# Designing an antibody Fv against a winged helix-turn-helix regulator

The target was a winged helix-turn-helix transcriptional regulator from unclassified Chloroflexota.

Target sequence: MKQLVLDNVAHRVWLGAEEILLTPREFAVLSYLIRYTGRLVTDTELLSVIWGSDDVIGDAALRTVIKRLRRKLGDDPKHPRYITTVWGHGYRFERQIE

Starting Fv, numbered sequentially along each chain: VH: QVQLKESGPGLVAPSQSLSITCTVSGFSLRSHEINWVRQPPEKGLEWLGMIFVEGDTDYNSALKSRLSITKDNSKSQVFLKMNSLQTDDTARYYCAMSSYQVDLQYWGQGTLVTVSA VL: NIMMTQSPSSLAVSAGEKVTMSCKSSQSVSERHIISLFLAWYQQKPGQSPKLLIYWGYNRASGVPDRFTGSGSGTDFTLTINSVQTEDLAVYYCHQSFNGQTFGGGTKLEIK

Predicted complex (target, then binder):
Amino acid sequence: MKQLVLDNVAHRVWLGAEEILLTPREFAVLSYLIRYTGRLVTDTELLSVIWGSDDVIGDAALRTVIKRLRRKLGDDPKHPRYITTVWGHGYRFERQIE
Amino acid sequence: QVQLKESGPGLVAPSQSLSITCTVSGFSLRSHEINWVRQPPEKGLEWLGMIFVEGDTDYNSALKSRLSITKDNSKSQVFLKMNSLQTDDTARYYCAMSSYQVDLQYWGQGTLVTVSA
Amino acid sequence: NIMMTQSPSSLAVSAGEKVTMSCKSSQSVSERHIISLFLAWYQQKPGQSPKLLIYWGYNRASGVPDRFTGSGSGTDFTLTINSVQTEDLAVYYCHQSFNGQTFGGGTKLEIK
Repeated sequence: MKQLVLDNVAHRVWLGAEEILLTPREFAVLSYLIRYTGRLVTDTELLSVIWGSDDVIGDAALRTVIKRLRRKLGDDPKHPRYITTVWGHGYRFERQIE
Repeated sequence: QVQLKESGPGLVAPSQSLSITCTVSGFSLRSHEINWVRQPPEKGLEWLGMIFVEGDTDYNSALKSRLSITKDNSKSQVFLKMNSLQTDDTARYYCAMSSYQVDLQYWGQGTLVTVSA
Repeated sequence: NIMMTQSPSSLAVSAGEKVTMSCKSSQSVSERHIISLFLAWYQQKPGQSPKLLIYWGYNRASGVPDRFTGSGSGTDFTLTINSVQTEDLAVYYCHQSFNGQTFGGGTKLEIK
């Protein structure tokens, strides 16, 4: 299984040897979820921290970012290795087991 | 200018409870977490726990039954409560700021708590 | 419960010398298929609060001089000071935030 590497200073991400190109918003969401791996992070928390209190584009923008992250990570939302949707609540970055 | 300041009781009798307030400025508790760390005299650092942006917490498993961390975002204050103090709980208690981007970046001066009869 | 073991417990060197200190974790401080290192290093000068030096294994915090470098992976981590200055007199702590948070016991650096 390929390793996912984040450089928080340079805002760069690799999956194995291949660099994955993320937008600033995609990087911020991924970095947030990884930082708190195993913790349920609500839609409200992500929107507040990443989009700020003045962002009116809300839930649709977040869903779009999550969809793009899953595609770029090769993640299947029905059988997620990285990002699990907790319906009605938010998202969790899964601990990587054996 | 980021600042954190701990305010505590100084002296506490054994078996009593400790309450410390961390007052912060220069950042928002709606975007940053607060951690509590203590340091007994002439000893190392011990993480006590933290409070996340949404108010949920994580605690040092060895101390979890005695700890409670809460906050008031509008007052920019975080509260540590610790029950059943003993003499080996004597330490300097720090609050420190973290975020998803950086570990414990800013620390208060710490407040000395002495547990003595 | 991840234990962090630092060595040596103390050392003394002359200014300008290279210093290397070790931190070992009882378990990996990263996810199996994610190299997002949850390891940091802190400096505590006498009478002061700790100061963040290195986060995420190797990223220098703002204002930290280039002489400080972090390295390592898995369970073995190193802080290196390439040319020690007199103001580097301190205790250095490693710290993991992968599962709970744990500090190492510290390495005391003295300057001759």

All structures and binding effects here came from computer prediction and are best read as informed guesses, since none was measured.

## 1. Heavy S99Y

The predicted outcome for heavy S99Y, compared with the starting design, was a loss. In CDR-H3, Ser99 had grazed target Arg35 and Tyr36, and the tyrosine only brushed target Val49. Heavy Glu33 and Gln101 gained hydrogen bonds, but heavy Tyr100 lost its hold on target Arg35 and Tyr36, suggesting that the bulky ring displaced its neighbor.

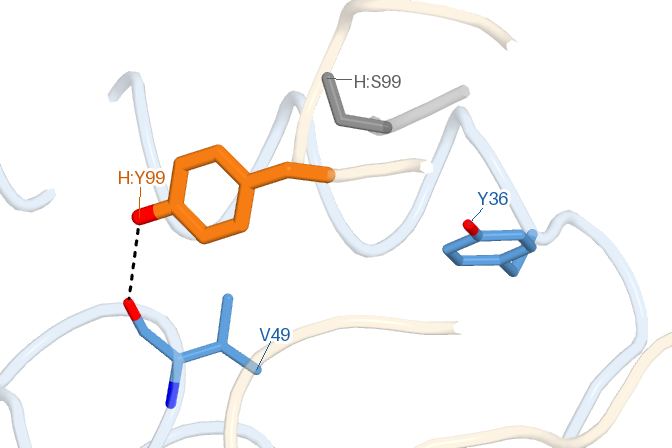
Heavy S99Y with target Tyr36 and Val49, showing the old side chain in gray, the new one in orange and target residues in blue. Here and below, any dashes link polar atoms that lie close in one sampled model; the text counts only contacts that most of the models share.

## 2. Light I34S

Predicted binding with light I34S improved, making this the best design so far. In CDR-L1, Ile34 had packed against target Phe93 and Gln96, whereas the serine hydrogen-bonded to target Asn8. The pose shifted, and light Arg32 and His33 formed backbone hydrogen bonds along target Gln3, Leu4 and Leu6. Pairing with this strand probably outweighed the losses, which included the salt bridge from heavy Asp103 to target Arg35.

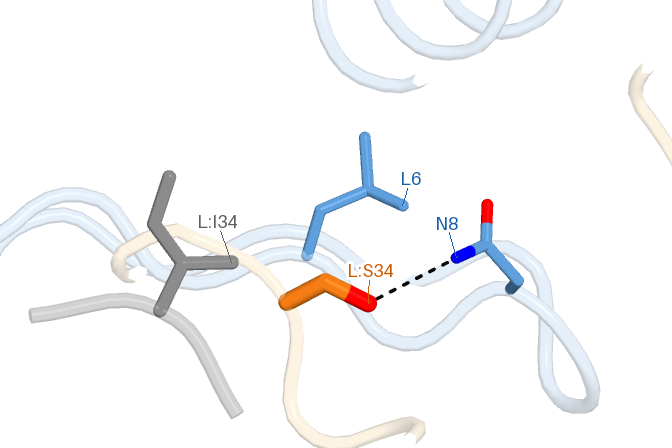
Light I34S with target Leu6 and Asn8, the old binder laid onto the new pose.

## 3. Heavy Q101E

The heavy Q101E variant was predicted to associate less readily than the best design so far and was dropped. Neither side chain at this CDR-H3 position made steady contact with the target. Light Ser97 lost its hydrogen bond to target Arg35, so the cost may have been indirect.

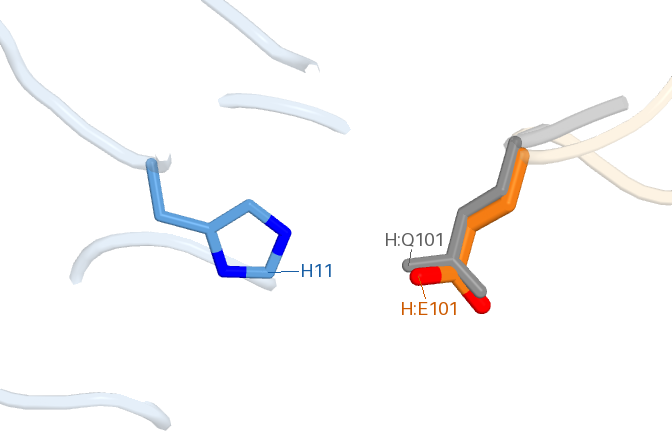
Heavy Q101E with target His11.

## 4. Light E31R

For light E31R, the modelled result was a large loss, and the change was discarded. Glu31 in CDR-L1 had formed a salt bridge with target Arg95, and with arginine in its place no reliable pose emerged. Setting one positive charge against another was the likely problem.

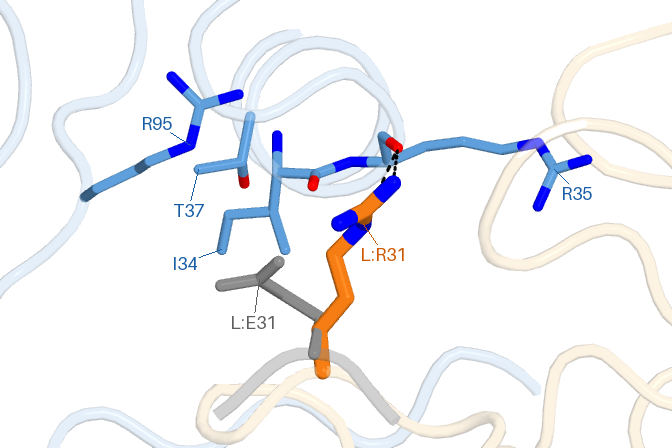
Light E31R with target Ile34, Arg35, Thr37 and Arg95.

## 5. Light R32T and H33Y

Light R32T with H33Y gave a gain in predicted affinity, and both were carried forward. Thr32 merely grazed the target, giving up the arginine's salt bridge to target Glu98. Tyr33 kept the histidine's packing against target Leu4, Phe93 and Gln96, but not its hydrogen bonds. A larger ring may have suited this partly hydrophobic patch, although the contacts, mostly losses, did not explain the gain.

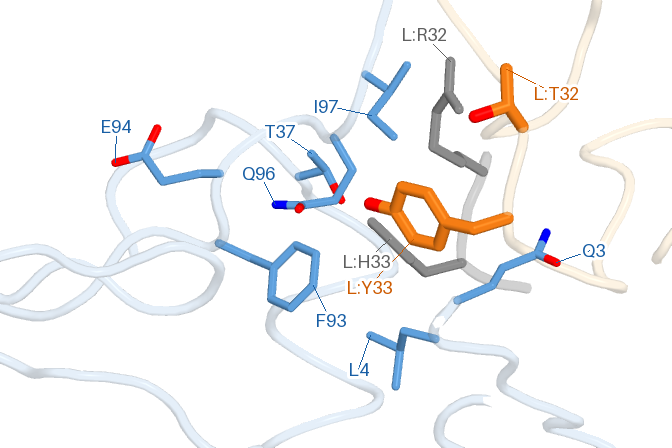
Light H33Y and R32T with target residues including Gln3, Leu4, Phe93 and Gln96.

## 6. Heavy E54L and Q101E

Heavy E54L with Q101E moved predicted binding downward, and neither was kept. In CDR-H2, Glu54 had hydrogen-bonded to target Thr42 while lying close to the like-charged target Glu45. Leucine removed both the bond and the repulsion, packing against target Thr44 and Glu45. Heavy Glu101 stayed out of contact, and heavy Tyr100 slipped off target Tyr36. Since Q101E had already lost alone, the leucine's own effect was unclear.

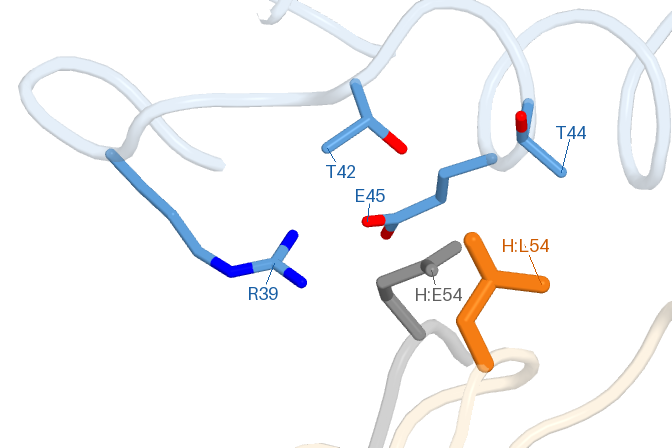
Heavy E54L with target Arg39, Thr42, Thr44 and Glu45.

## 7. Heavy Y100N and light I35F

The computed outcome for heavy Y100N with light I35F was a heavy loss, and both were rejected. Heavy Tyr100 had nestled among target Ser31, Tyr32, Arg35, Tyr36, Val49 and Ile50, while light Ile35 had rested on target Val5 and Asp7. The variant could not be docked with confidence. A small, polar asparagine would probably fill the tyrosine's pocket poorly, but the phenylalanine may have contributed too.

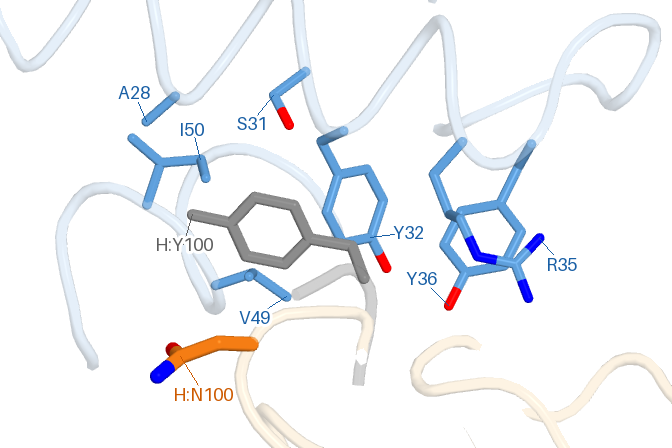
Heavy Y100N with target residues including Tyr32, Arg35, Tyr36 and Val49, the variant laid onto the earlier design's pose.

## 8. Heavy S99T, heavy Q101E and light T32R

Predicted binding with heavy S99T, heavy Q101E and light T32R worsened sharply, so the best design so far stood. Heavy Thr99 grazed target Tyr36 as the serine had, heavy Glu101 made no steady contact, and light Arg32 gained a backbone hydrogen bond to target Gln3. These small differences did not account for such a drop.

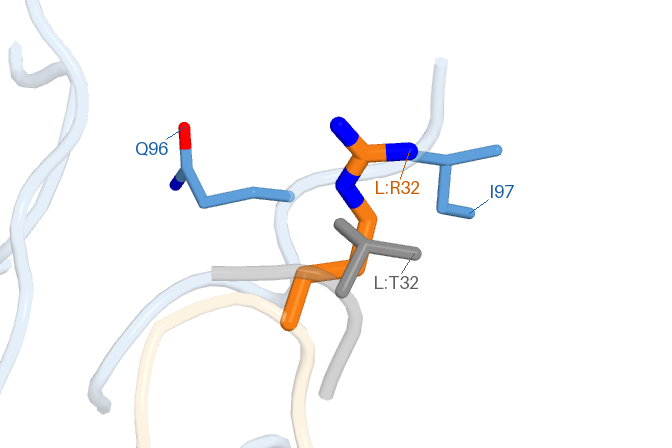
Light T32R with target Gln96 and Ile97.

## 9. Heavy E33W and light F38W

The variant with heavy E33W and light F38W was expected to associate far less readily and was set aside. In CDR-H1, Trp33 traded the glutamate's hydrogen bond to target Tyr36 for packing against target Tyr32, Tyr36 and Val49. Light Trp38 lay on target Arg35, as the phenylalanine had. Heavy Arg30 and Glu54 lost hydrogen bonds to target Ser48 and Thr42, hinting that the added bulk pushed the heavy chain out of place.

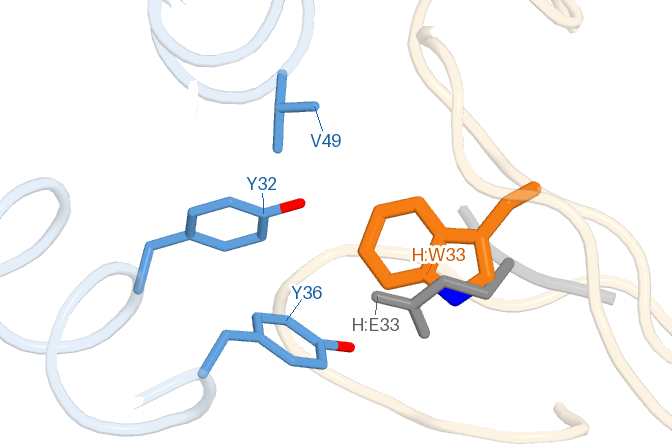
Heavy E33W with target Tyr32, Tyr36 and Val49.

## 10. Light S34I

For light S34I, the prediction was a loss relative to the best design so far, and serine stayed. By now it only brushed target Leu6. The isoleucine returned to target Phe93 and Gln96, while light Tyr33 lost target Leu4 and heavy Glu54 lost target Thr42. In this version of the loop, Ile34 may have competed with Tyr33 for the same patch.

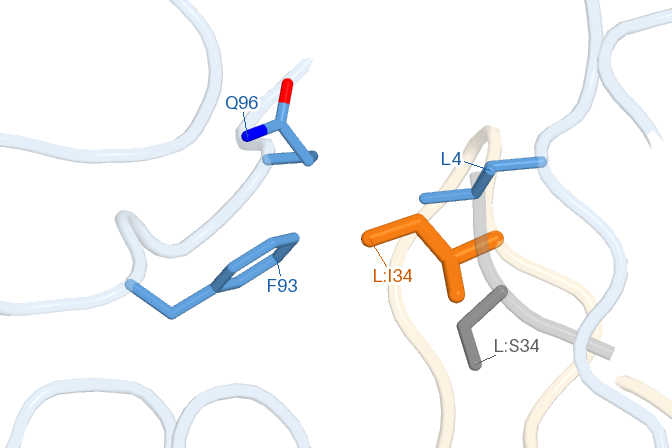
Light S34I with target Leu4, Phe93 and Gln96, the old binder laid onto the new pose.

## 11. Heavy E54L, light E31N and light T32R

Heavy E54L with light E31N and T32R lowered predicted affinity, and none was retained. Heavy Leu54 again exchanged the bond to target Thr42 for packing on target Thr44 and Glu45. Light Asn31 replaced the salt bridge to target Arg95 with hydrogen bonds to target Thr37 and the backbone of target Ile34. Light Arg32 regained its salt bridge to target Glu98. These mixed trades pointed to no single cause.

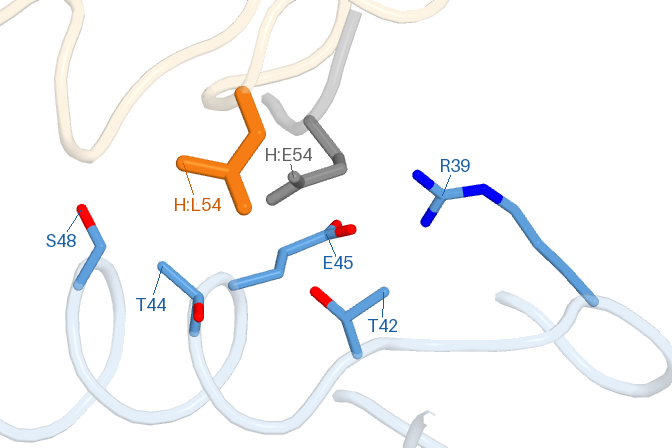
Heavy E54L with target Arg39, Thr42, Thr44, Glu45 and Ser48.

## 12. Heavy S31L, light Y33T and light S97W

Heavy S31L with light Y33T and S97W sent predicted binding steeply downward, and all were dropped. Heavy position 31 barely reached the target with either side chain. Light Thr33 lost the tyrosine's packing on target Leu4, Phe93 and Gln96. In CDR-L3, Trp97 leaned on target Arg35 in place of the serine's hydrogen bond. Either light-chain change could plausibly have done the damage.

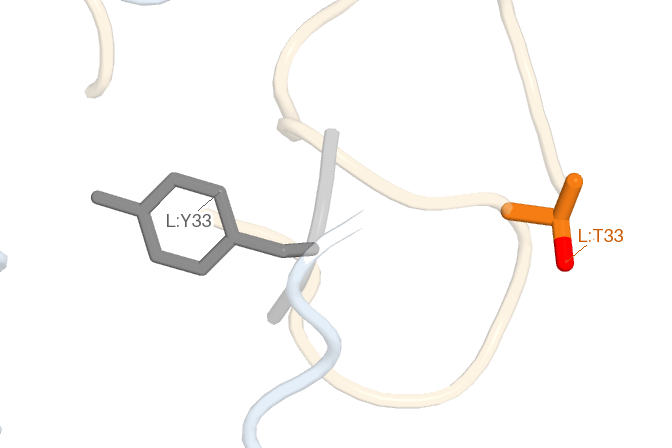
Light Y33T, the old binder laid onto the new pose, with no target residue near enough to draw.

## 13. Heavy F52L and S99A

The predicted outcome for heavy F52L with S99A was a large loss, leaving the best design so far unchanged. No dependable pose was found. In CDR-H2, Phe52 had packed against target Tyr36 and Arg39, partners well suited to a flat aromatic ring. Heavy Ser99 had only grazed target Tyr36, so the missing ring was the likelier cause, though it was not tested alone.

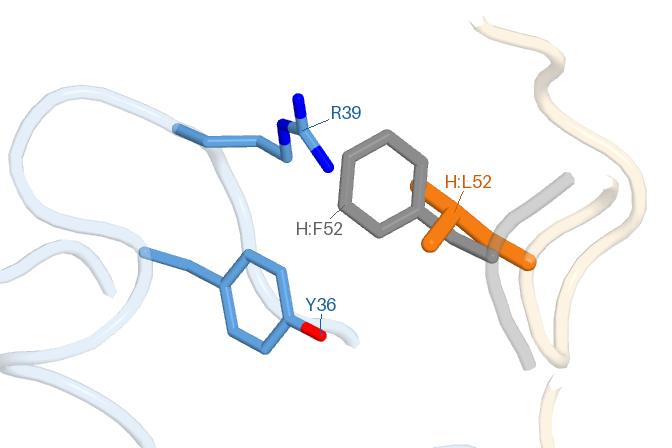
Heavy F52L with target Tyr36 and Arg39.

## 14. Light T32R, S34I and L37P

Modelled binding with light T32R, S34I and L37P improved, and this became the best design so far. Arg32 hydrogen-bonded to the backbone of target Gln96, and light Tyr33 gained bonds to the backbone of target Glu94 and Gln96. Unlike in step 10, light Ile34 settled on target Leu6, Asn8 and Ile34, clear of the tyrosine's patch. Light Pro37, like the leucine before it, made no steady contact. It may have reshaped CDR-L1, but its effect was never isolated.

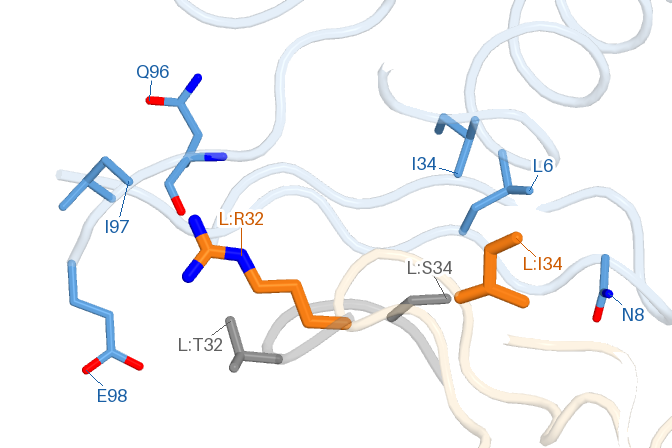
Light T32R and S34I with target Leu6, Asn8, Ile34, Gln96, Ile97 and Glu98.

## 15. Heavy E54G and light E31S

The variant with heavy E54G and light E31S was predicted to associate more readily, and both changes were kept. Heavy Gly54 gave up the bond to target Thr42 but removed a negative charge beside target Glu45. Light Ser31 gave up the salt bridge to target Arg95, which was thus dispensable here. Light Arg32 gained a backbone bond to target Gln3, while light Tyr33 lost its recent hydrogen bonds. Less repulsion or a loop freer to settle could have explained the gain.

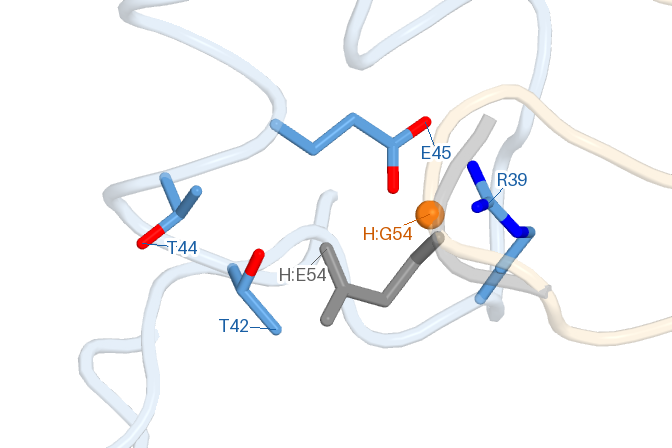
Heavy E54G with target Arg39, Thr42, Thr44 and Glu45.

## 16. Light Y33E

For light Y33E, the computed result was rough parity with the best design so far, and tyrosine stayed. The glutamate lost target Gln96 but still packed against target Leu4, Ile34 and Phe93 and kept the backbone pairing with target Leu6. This suggested that backbone placement and side-chain reach mattered more here than an aromatic ring.

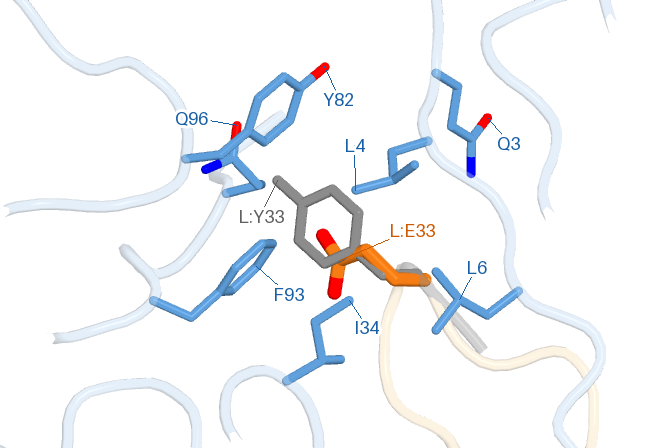
Light Y33E with target residues including Leu4, Leu6, Ile34, Phe93 and Gln96.

## 17. Heavy Y100F and light R32M

Heavy Y100F with light R32M left predicted affinity about level, and neither was adopted. Heavy Phe100 filled the same pocket as the tyrosine, implying that the hydroxyl added little. Light Met32 lost the arginine's contacts with target Gln96 and Glu98 but kept the backbone bond to target Gln3, which needs no particular side chain.

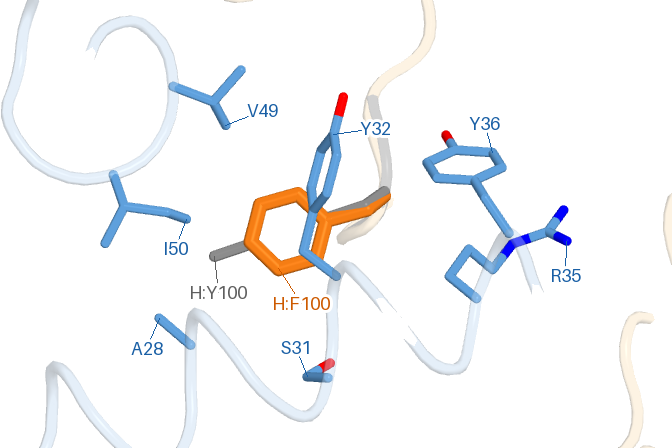
Heavy Y100F with target Ala28, Ser31, Tyr32, Arg35, Tyr36, Val49 and Ile50.

## 18. Heavy F52S, heavy Y100G and light Y33R

Heavy F52S and Y100G with light Y33R drove predicted binding far downward, and all were rejected. Heavy Ser52 lost touch with target Tyr36 and Arg39, heavy Gly100 left the pocket empty, and light Ser97 lost its bonds to target Arg35. Light Arg33 retained much of the tyrosine's packing and its pairing with target Leu6, so removing the heavy-chain rings was the more probable cause.

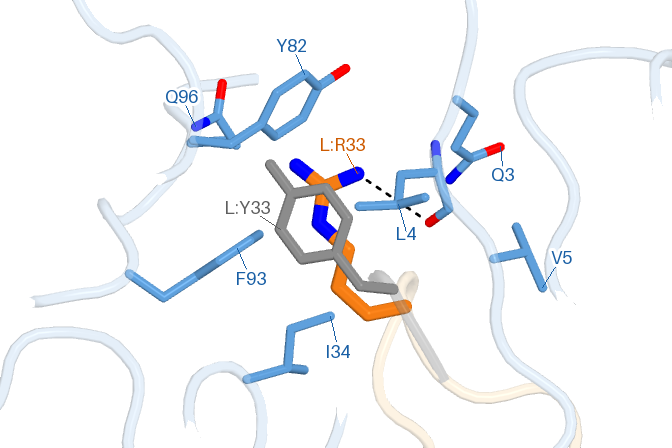
Light Y33R with target residues including Leu4, Ile34, Phe93 and Gln96.

## The best design

The best design overall came from step 15. It differed from the start by heavy E54G and light E31S, H33Y and L37P, and was predicted to bind far better, with a confidently modelled interface.

Final sequence: VH: QVQLKESGPGLVAPSQSLSITCTVSGFSLRSHEINWVRQPPEKGLEWLGMIFVGGDTDYNSALKSRLSITKDNSKSQVFLKMNSLQTDDTARYYCAMSSYQVDLQYWGQGTLVTVSA VL: NIMMTQSPSSLAVSAGEKVTMSCKSSQSVSSRYIISPFLAWYQQKPGQSPKLLIYWGYNRASGVPDRFTGSGSGTDFTLTINSVQTEDLAVYYCHQSFNGQTFGGGTKLEIK

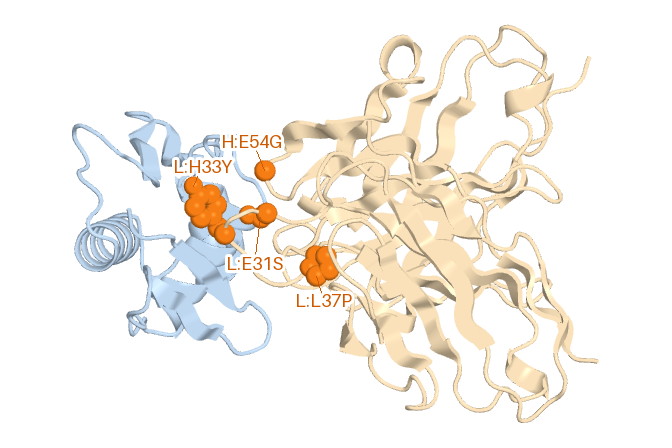
The whole final complex, with the target in pale blue, the binder in pale orange and side chains that differ from the start as orange spheres.

## What the predictions favored

On the target's helical face, the predictions favored aromatic rings: tyrosine or phenylalanine at heavy 100, in the pocket running from target Ser31 to Ile50, and phenylalanine at heavy 52, against target Tyr36 and Arg39. Every variant lacking either ring fared far worse, though always alongside other changes. Around them, heavy Glu33 bonded to target Tyr36, heavy Asp56 paired with target Arg39, and light Phe38 and Ser97 held target Arg35.

Along the target's Gln3 to Asn8 stretch, they favored backbone pairing by light 32, 33 and 35. Light 33 accepted tyrosine or glutamate, either long enough to reach target Leu4 and Phe93, while the preferred residue at light 34 depended on the surrounding loop. Small, uncharged residues at heavy 54 and light 31 did well together.

The changes to avoid were arginine at light 31, tyrosine at heavy 99, glutamate at heavy 101, and paired tryptophans at heavy 33 and light 38.